# Minibinder design against a DUF2949 domain-containing protein from Cyanophyceae

Target sequence: MPSQRQKQLIEFLQTELAVSSEAIAMGLRKAGQTTNLLPMALWQYGLVSTEQLSQIFDWLEEFGPAAP

Starting binder: SKKNKELEKKMVYLFKVLLKILKYYAKQAGVLNEPEIKDFITKYTRLLSQNKDYSKEDLKLIQSDFDTTFKLLFDVEAILEKQEKNN

Structure prediction before any mutation:
């Protein structure tokens, strides 16, 4: 079950970066449903560009979960 | 040449992005202060804070350490994956 933070990340991917639902579903399958690994999985399989990857981590730094 | 300079810019940009990700994941995993990770991030934060003109030696160093960057990323990703499954 996706967490509130995972839902927020997926919404950002879809609305701000125009990443398709199919691409996100593929990334989740490759990342093993692990939210922390979704952006790298998307990038590894060519589903986001390096610039989009940078934008995702900028978003995570500002709005993502706090460090333990 | 113009093609070589563009390739160098792309390589450095990717390295900067990967370093940012490594720093973020290491922070999330609670391992930002582990010596190997801390030393690597400190080294390249200094190097990359220089202006836009990198020496040939700097570019060779960056290029040669891409595999180390990915190794550290993989190690930290594995820690994060284990932590998420245990939570």

Every structure and outcome here is a computer prediction, not a laboratory measurement.

## 1. K20→R + L80→F

Binder K20, on helix 1, hydrogen-bonds to target S54 and forms a salt bridge with target D58. L80, on helix 3, rests against target N36.

Computed binding drops sharply. R20 keeps both links and also reaches target F57 and E61, while F80 stays on N36. Binder Y25 loses target M40, and other packing slips too, so the bulkier side chains may unsettle the fit.

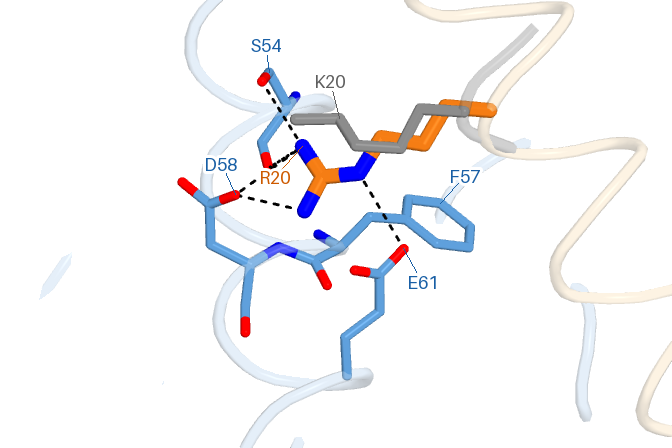
K20→R beside target S54, F57, D58 and E61, with the old side chain gray, the new one orange and target residues blue. These views use one predicted model apiece and draw its polar contacts as dashes; the description keeps to bonds found in a majority of the models.

## 2. V17→L + E77→D

On binder helix 1, V17 lies against target T50 and S54; on helix 3, E77 meets target L37.

Predicted affinity is much lower. L17 trades T50 for target L53, and D77 adds target T34. Binder K20 loses its hold on S54, possibly crowded by the larger leucine.

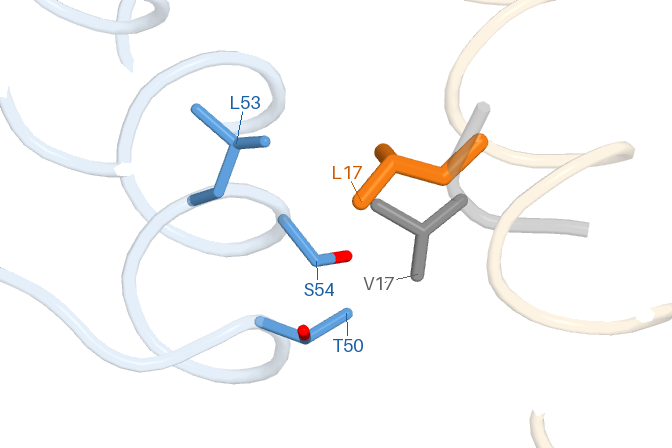
V17→L with target T50, L53 and S54.

## 3. K27→E + Q28→K

Binder K27 pairs with target E61 and touches A67. Its neighbor Q28 hydrogen-bonds to the backbone of target P65.

Computed binding goes down steeply. E27 has no lasting partner, and K28 settles on target N36, close to the positive R5. Like charges probably repel at both positions.

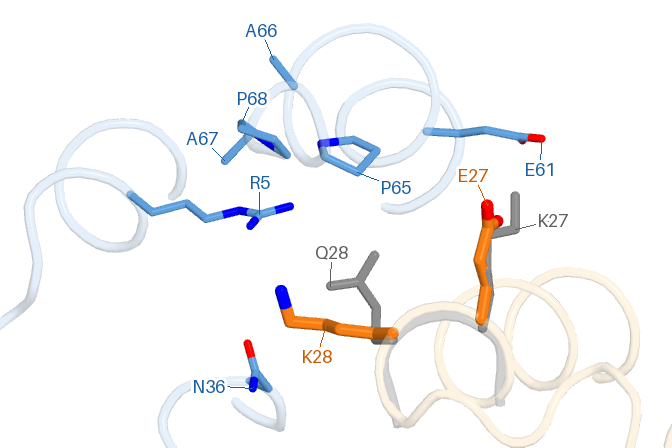
Q28→K and K27→E with target R5, N36, E61 and the P65–P68 loop.

## 4. I21→Q + L80→H

Binder I21 sits among the target's hydrophobic M40, L53 and F57, and L80 touches target N36.

Predicted affinity is far lower, and the mutant cannot be placed reliably on the target. A polar amide in that greasy patch is a plausible cause, though the histidine may contribute.

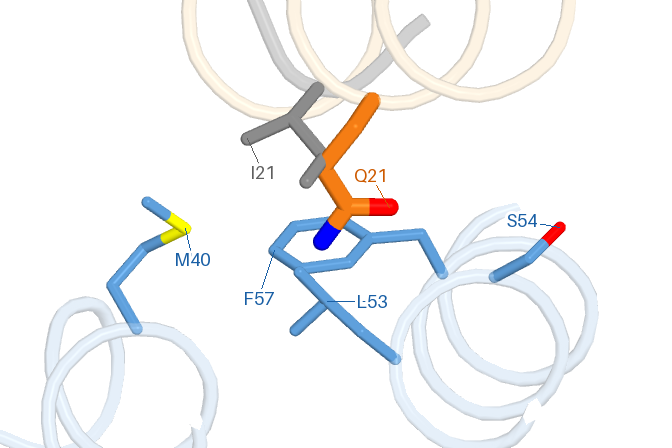
I21→Q, overlaid on the working design's pose, with target M40, L53, S54 and F57.

## 5. Y13→N + E81→M

Y13, on binder helix 1, leans on target T50; E81, on helix 3, leans on target L37.

Computed binding goes down. M81 keeps L37, but N13 only grazes target T50 and E51. Asparagine may be too small and polar to cover this surface.

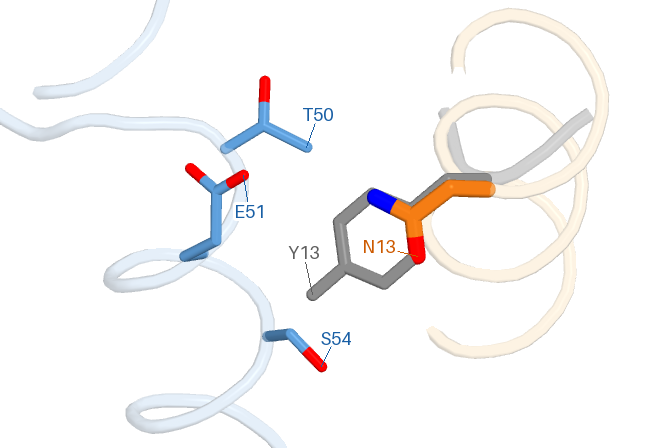
Y13→N with target T50, E51 and S54.

## 6. L18→K + Y25→W + F70→L

Binder L18 brushes target W43, and F70 stacks against it. Y25 hydrogen-bonds to the backbone of target N36 and contacts that residue, M40 and F57.

The mutant has much lower predicted affinity. Neither K18 nor L70 holds the target. W25 touches target L37, M40 and F57 but, lacking the hydroxyl, loses the hydrogen bond. Any of these losses could matter.

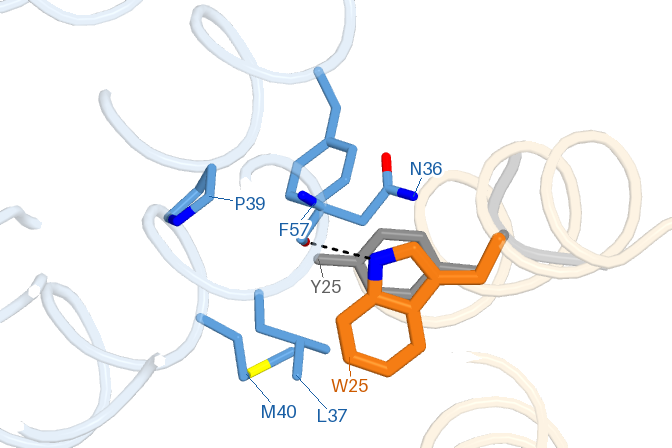
Y25→W with target N36, L37, P39, M40 and F57.

## 7. K27→R + E77→M

Binder K27 forms a salt bridge with target E61 and touches A67, while E77 lies on target L37.

Computed binding goes up, and this mutant becomes the working design. R27 keeps the lysine's contacts. M77 spans target L37 and M40, and binder Y25 gains L37. Methionine probably suits this hydrophobic patch better than a charge does, although neither change is tested alone.

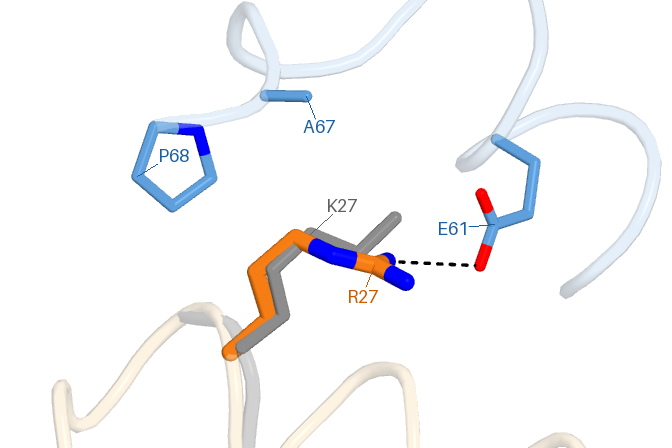
K27→R with target E61, A67 and P68.

## 8. Y13→H + M77→V

Binder Y13 touches target T50, and M77 covers target L37 and M40.

Predicted affinity is far lower than the working design's. H13 swaps T50 for a hydrogen bond to target E51, and the short V77 reaches only L37. The new bond apparently cannot offset the lost packing.

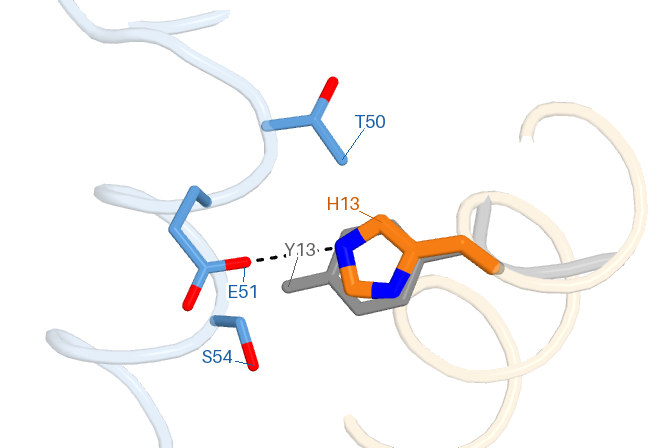
Y13→H with target T50, E51 and S54.

## 9. Y13→H + L14→V

These binder neighbors rest on target T50 and W43, respectively.

Computed binding falls. H13 only skims target T50 and E51, and V14 only skims W43 and T50, though binder L18 now meets W43. Thinner coverage by the smaller side chains may be responsible.

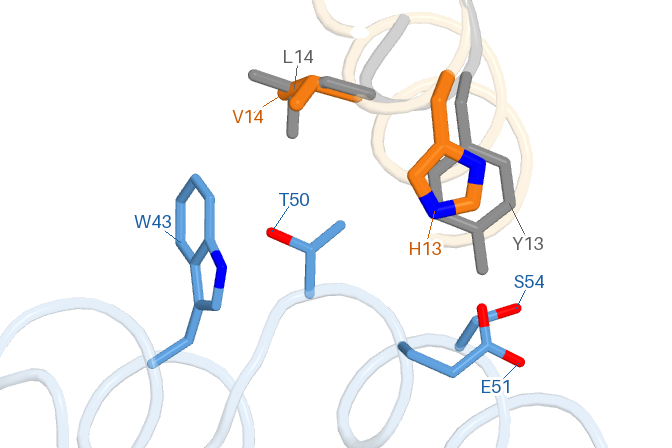
Y13→H and L14→V with target W43, T50, E51 and S54.

## 10. V17→T + I21→A + L32→D

Binder V17 contacts target T50 and S54, and I21 contacts target M40, L53 and F57. L32, in a binder loop, has no regular partner.

Predicted affinity is higher, and all three changes enter the working design. T17 adds L53, A21 keeps only F57, and D32 stays free. Binder Y13 gains target E51 and S54, while Y24 loses E61 and R27 loses A67. A smaller residue at 21 may let helix 1 settle differently, but the individual contributions are unknown.

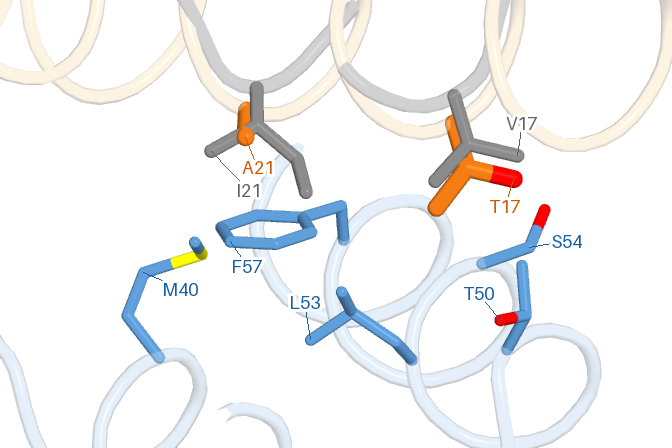
V17→T and I21→A with target M40, T50, L53, S54 and F57.

## 11. K20→H + F70→M + M77→L

Binder K20 links to target S54 and D58, F70 lies on target W43, and M77 covers target L37 and M40.

There is a large drop in computed binding. M70 and L77 keep the same partners, but H20 shifts to target F57 and E61, hydrogen-bonding to the latter. Losing the lysine's links may hurt, as may losing the ring at 70.

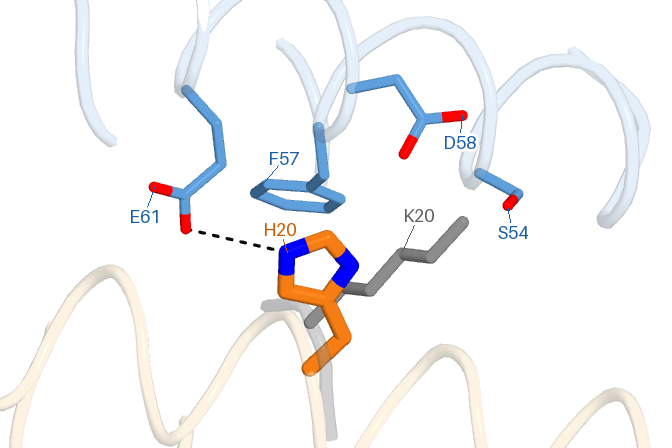
K20→H with target S54, F57, D58 and E61.

## 12. Y24→N + L73→I

Y24, on binder helix 1, lies across target F57 and L60. L73, on helix 3, scarcely reaches target M40.

Predicted affinity is lower. Both replacements keep those partners, although binder Y25 loses target L37 and E81 loses T34. A small amide probably covers F57 and L60 less well than a ring.

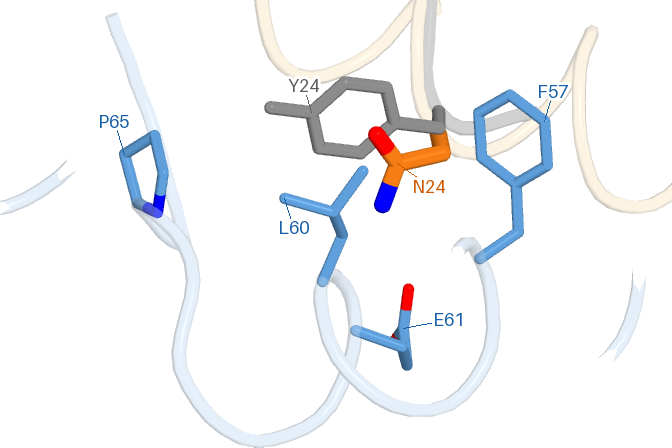
Y24→N with target F57, L60, E61 and P65.

## 13. Y13→M + F74→R + E81→L

Binder Y13 now spans target T50, E51 and S54. On helix 3, F74 grazes target Q44, and E81 touches target T34 and L37.

Computed binding goes down. M13 keeps only E51, L81 keeps only T34, and R74 finds no partner. Several small losses may add up.

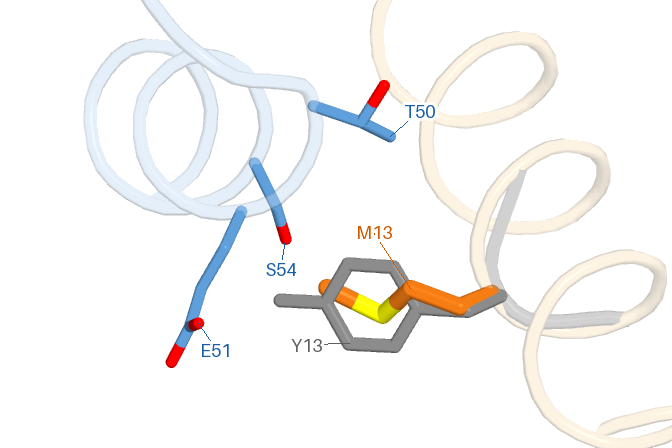
Y13→M with target T50, E51 and S54.

## 14. Y24→G + R27→K + D53→E

Binder Y24 covers target F57 and L60, and R27 pairs with target E61. The binder's loop residue D53 makes no lasting contact.

Predicted affinity ends up much lower. None of the new residues holds the target. Lysine at 27 reached E61 in the starting binder, so suspicion falls on glycine, which removes the ring and tends to destabilize helices.

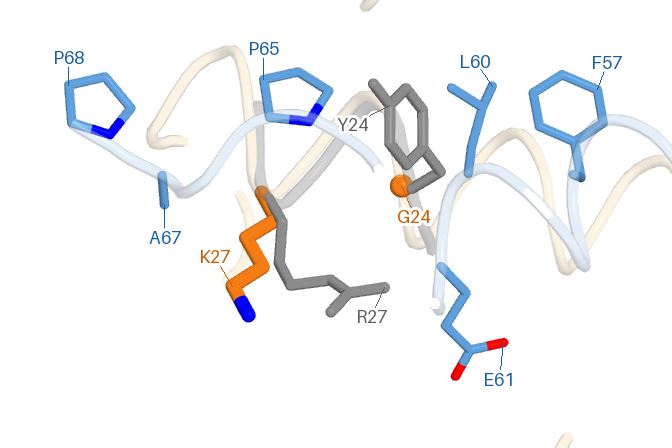
Y24→G and R27→K with target F57, L60, E61, P65, A67 and P68.

## 15. K43→E + I62→V

Neither binder K43, on helix 2, nor I62, on helix 3, regularly touches the target.

Computed binding is essentially unchanged, and the working design stays. Both replacements also lie outside the interface, which probably explains why even a charge reversal is tolerated.

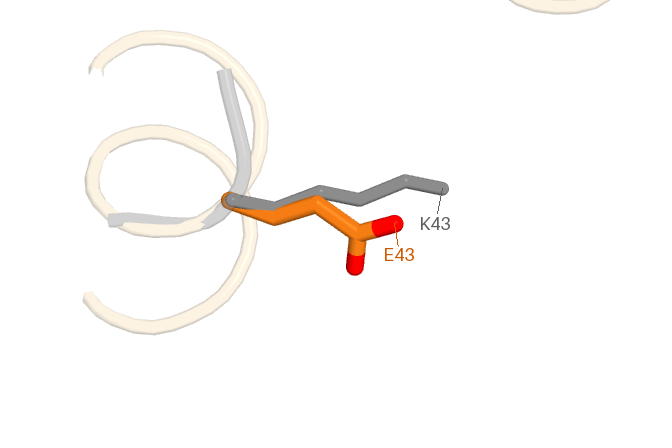
K43→E, with no target residue near enough to draw.

## 16. K10→A + Y13→L

On binder helix 1, K10 has no steady partner, while Y13 touches target T50, E51 and S54.

Predicted affinity holds about level, so the changes are not kept. A10 stays free, L13 retains T50 and E51, and binder L14 gains T50. Covering T50 may matter more than having a ring.

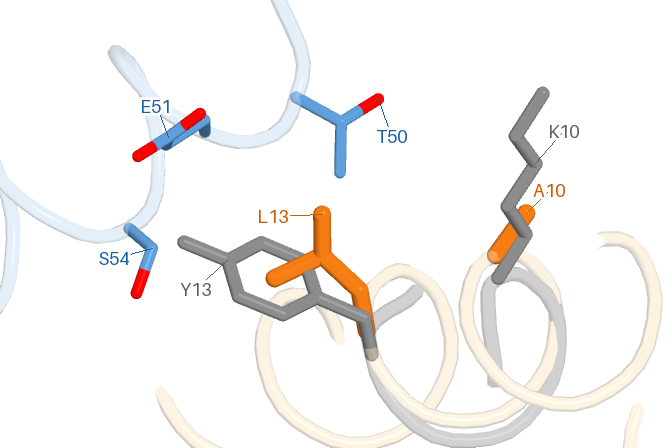
Y13→L and K10→A with target T50, E51 and S54.

## 17. L14→V + R27→F + L80→I

Binder L14 contacts target W43, R27 pairs with target E61, and L80 lightly brushes target T34, N36 and L37.

Computed binding hardly moves, and the working design stands. V14 just grazes target T50, F27 meets target A66, and I80 rests on L37. The new packing may compensate for losing W43 and the salt bridge.

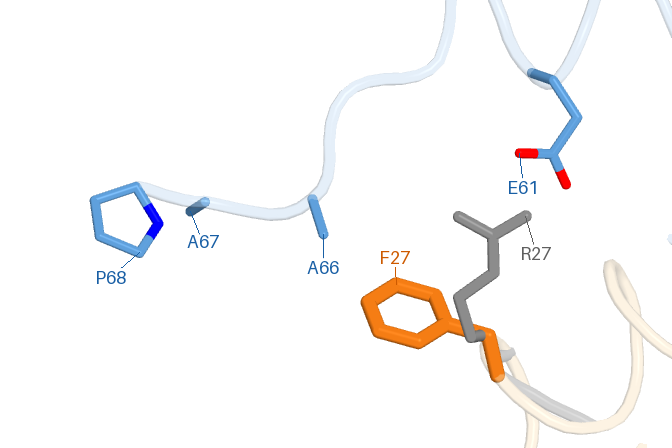
R27→F with target E61, A66, A67 and P68.

## 18. G30→M + M77→V

Binder G30 sits in a loop without a target partner; M77 covers target L37 and M40.

The result is lower predicted affinity. M30 reaches target P68, but V77 again misses M40. That loss may be the cause, or the loop may need glycine's flexibility.

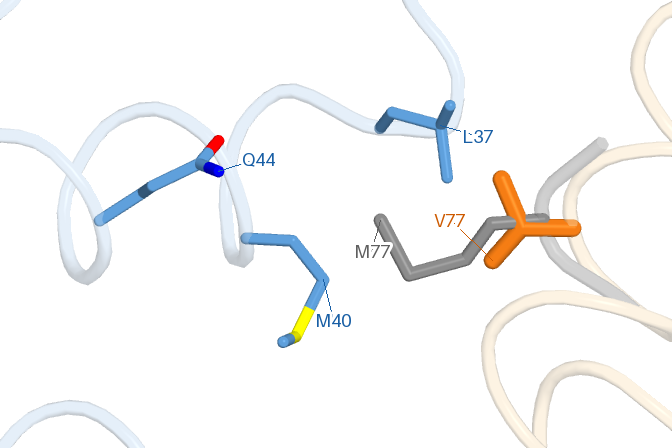
M77→V with target L37, M40 and Q44.

## What the predictions favor

The best design is mutant 10, which carries V17→T + I21→A + K27→R + L32→D + E77→M. Its interface is modelled with confidence, and its predicted affinity is higher than the starting binder's.

Final sequence: SKKNKELEKKMVYLFKTLLKALKYYARQAGVDNEPEIKDFITKYTRLLSQNKDYSKEDLKLIQSDFDTTFKLLFDVMAILEKQEKNN

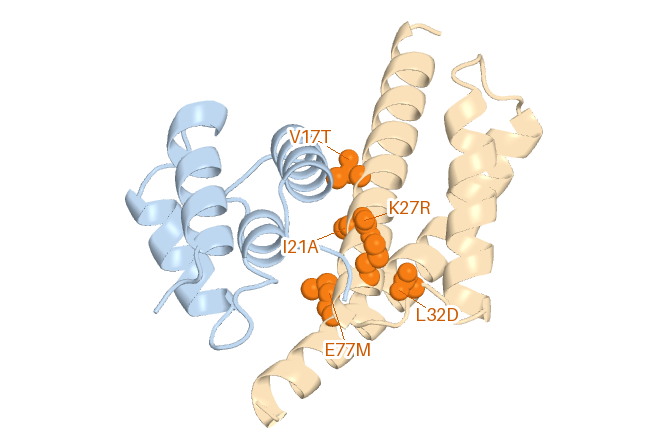
The final complex, with the target pale blue, the binder pale orange and side chains that differ from the start as orange spheres.

The predictions favor a binder that covers the target's hydrophobic L37, M40, W43, L53, F57 and L60, with polar links along the edge. Most changes come in groups, so each preference is an inference.

On binder helix 1, tyrosine or leucine at 13 covers target T50, and compact T17 and A21 fit beside target L53 and F57. Y24 supplies a ring for F57 and L60, and Y25 combines packing with a hydrogen bond to the target's N36 backbone. K20 suits target S54 and D58. Arginine at 27 pairs with target E61, though phenylalanine appears tolerable. On binder helix 3, F70 covers target W43, and the long, nonpolar M77 spans L37 and M40.

The computed results argue against asparagine or histidine at binder position 13, leucine at 17, glutamine at 21, small residues at 24, valine at 77 and replacing K20, Y25 or F70. They also disfavor placing like charges next to target E61 or R5.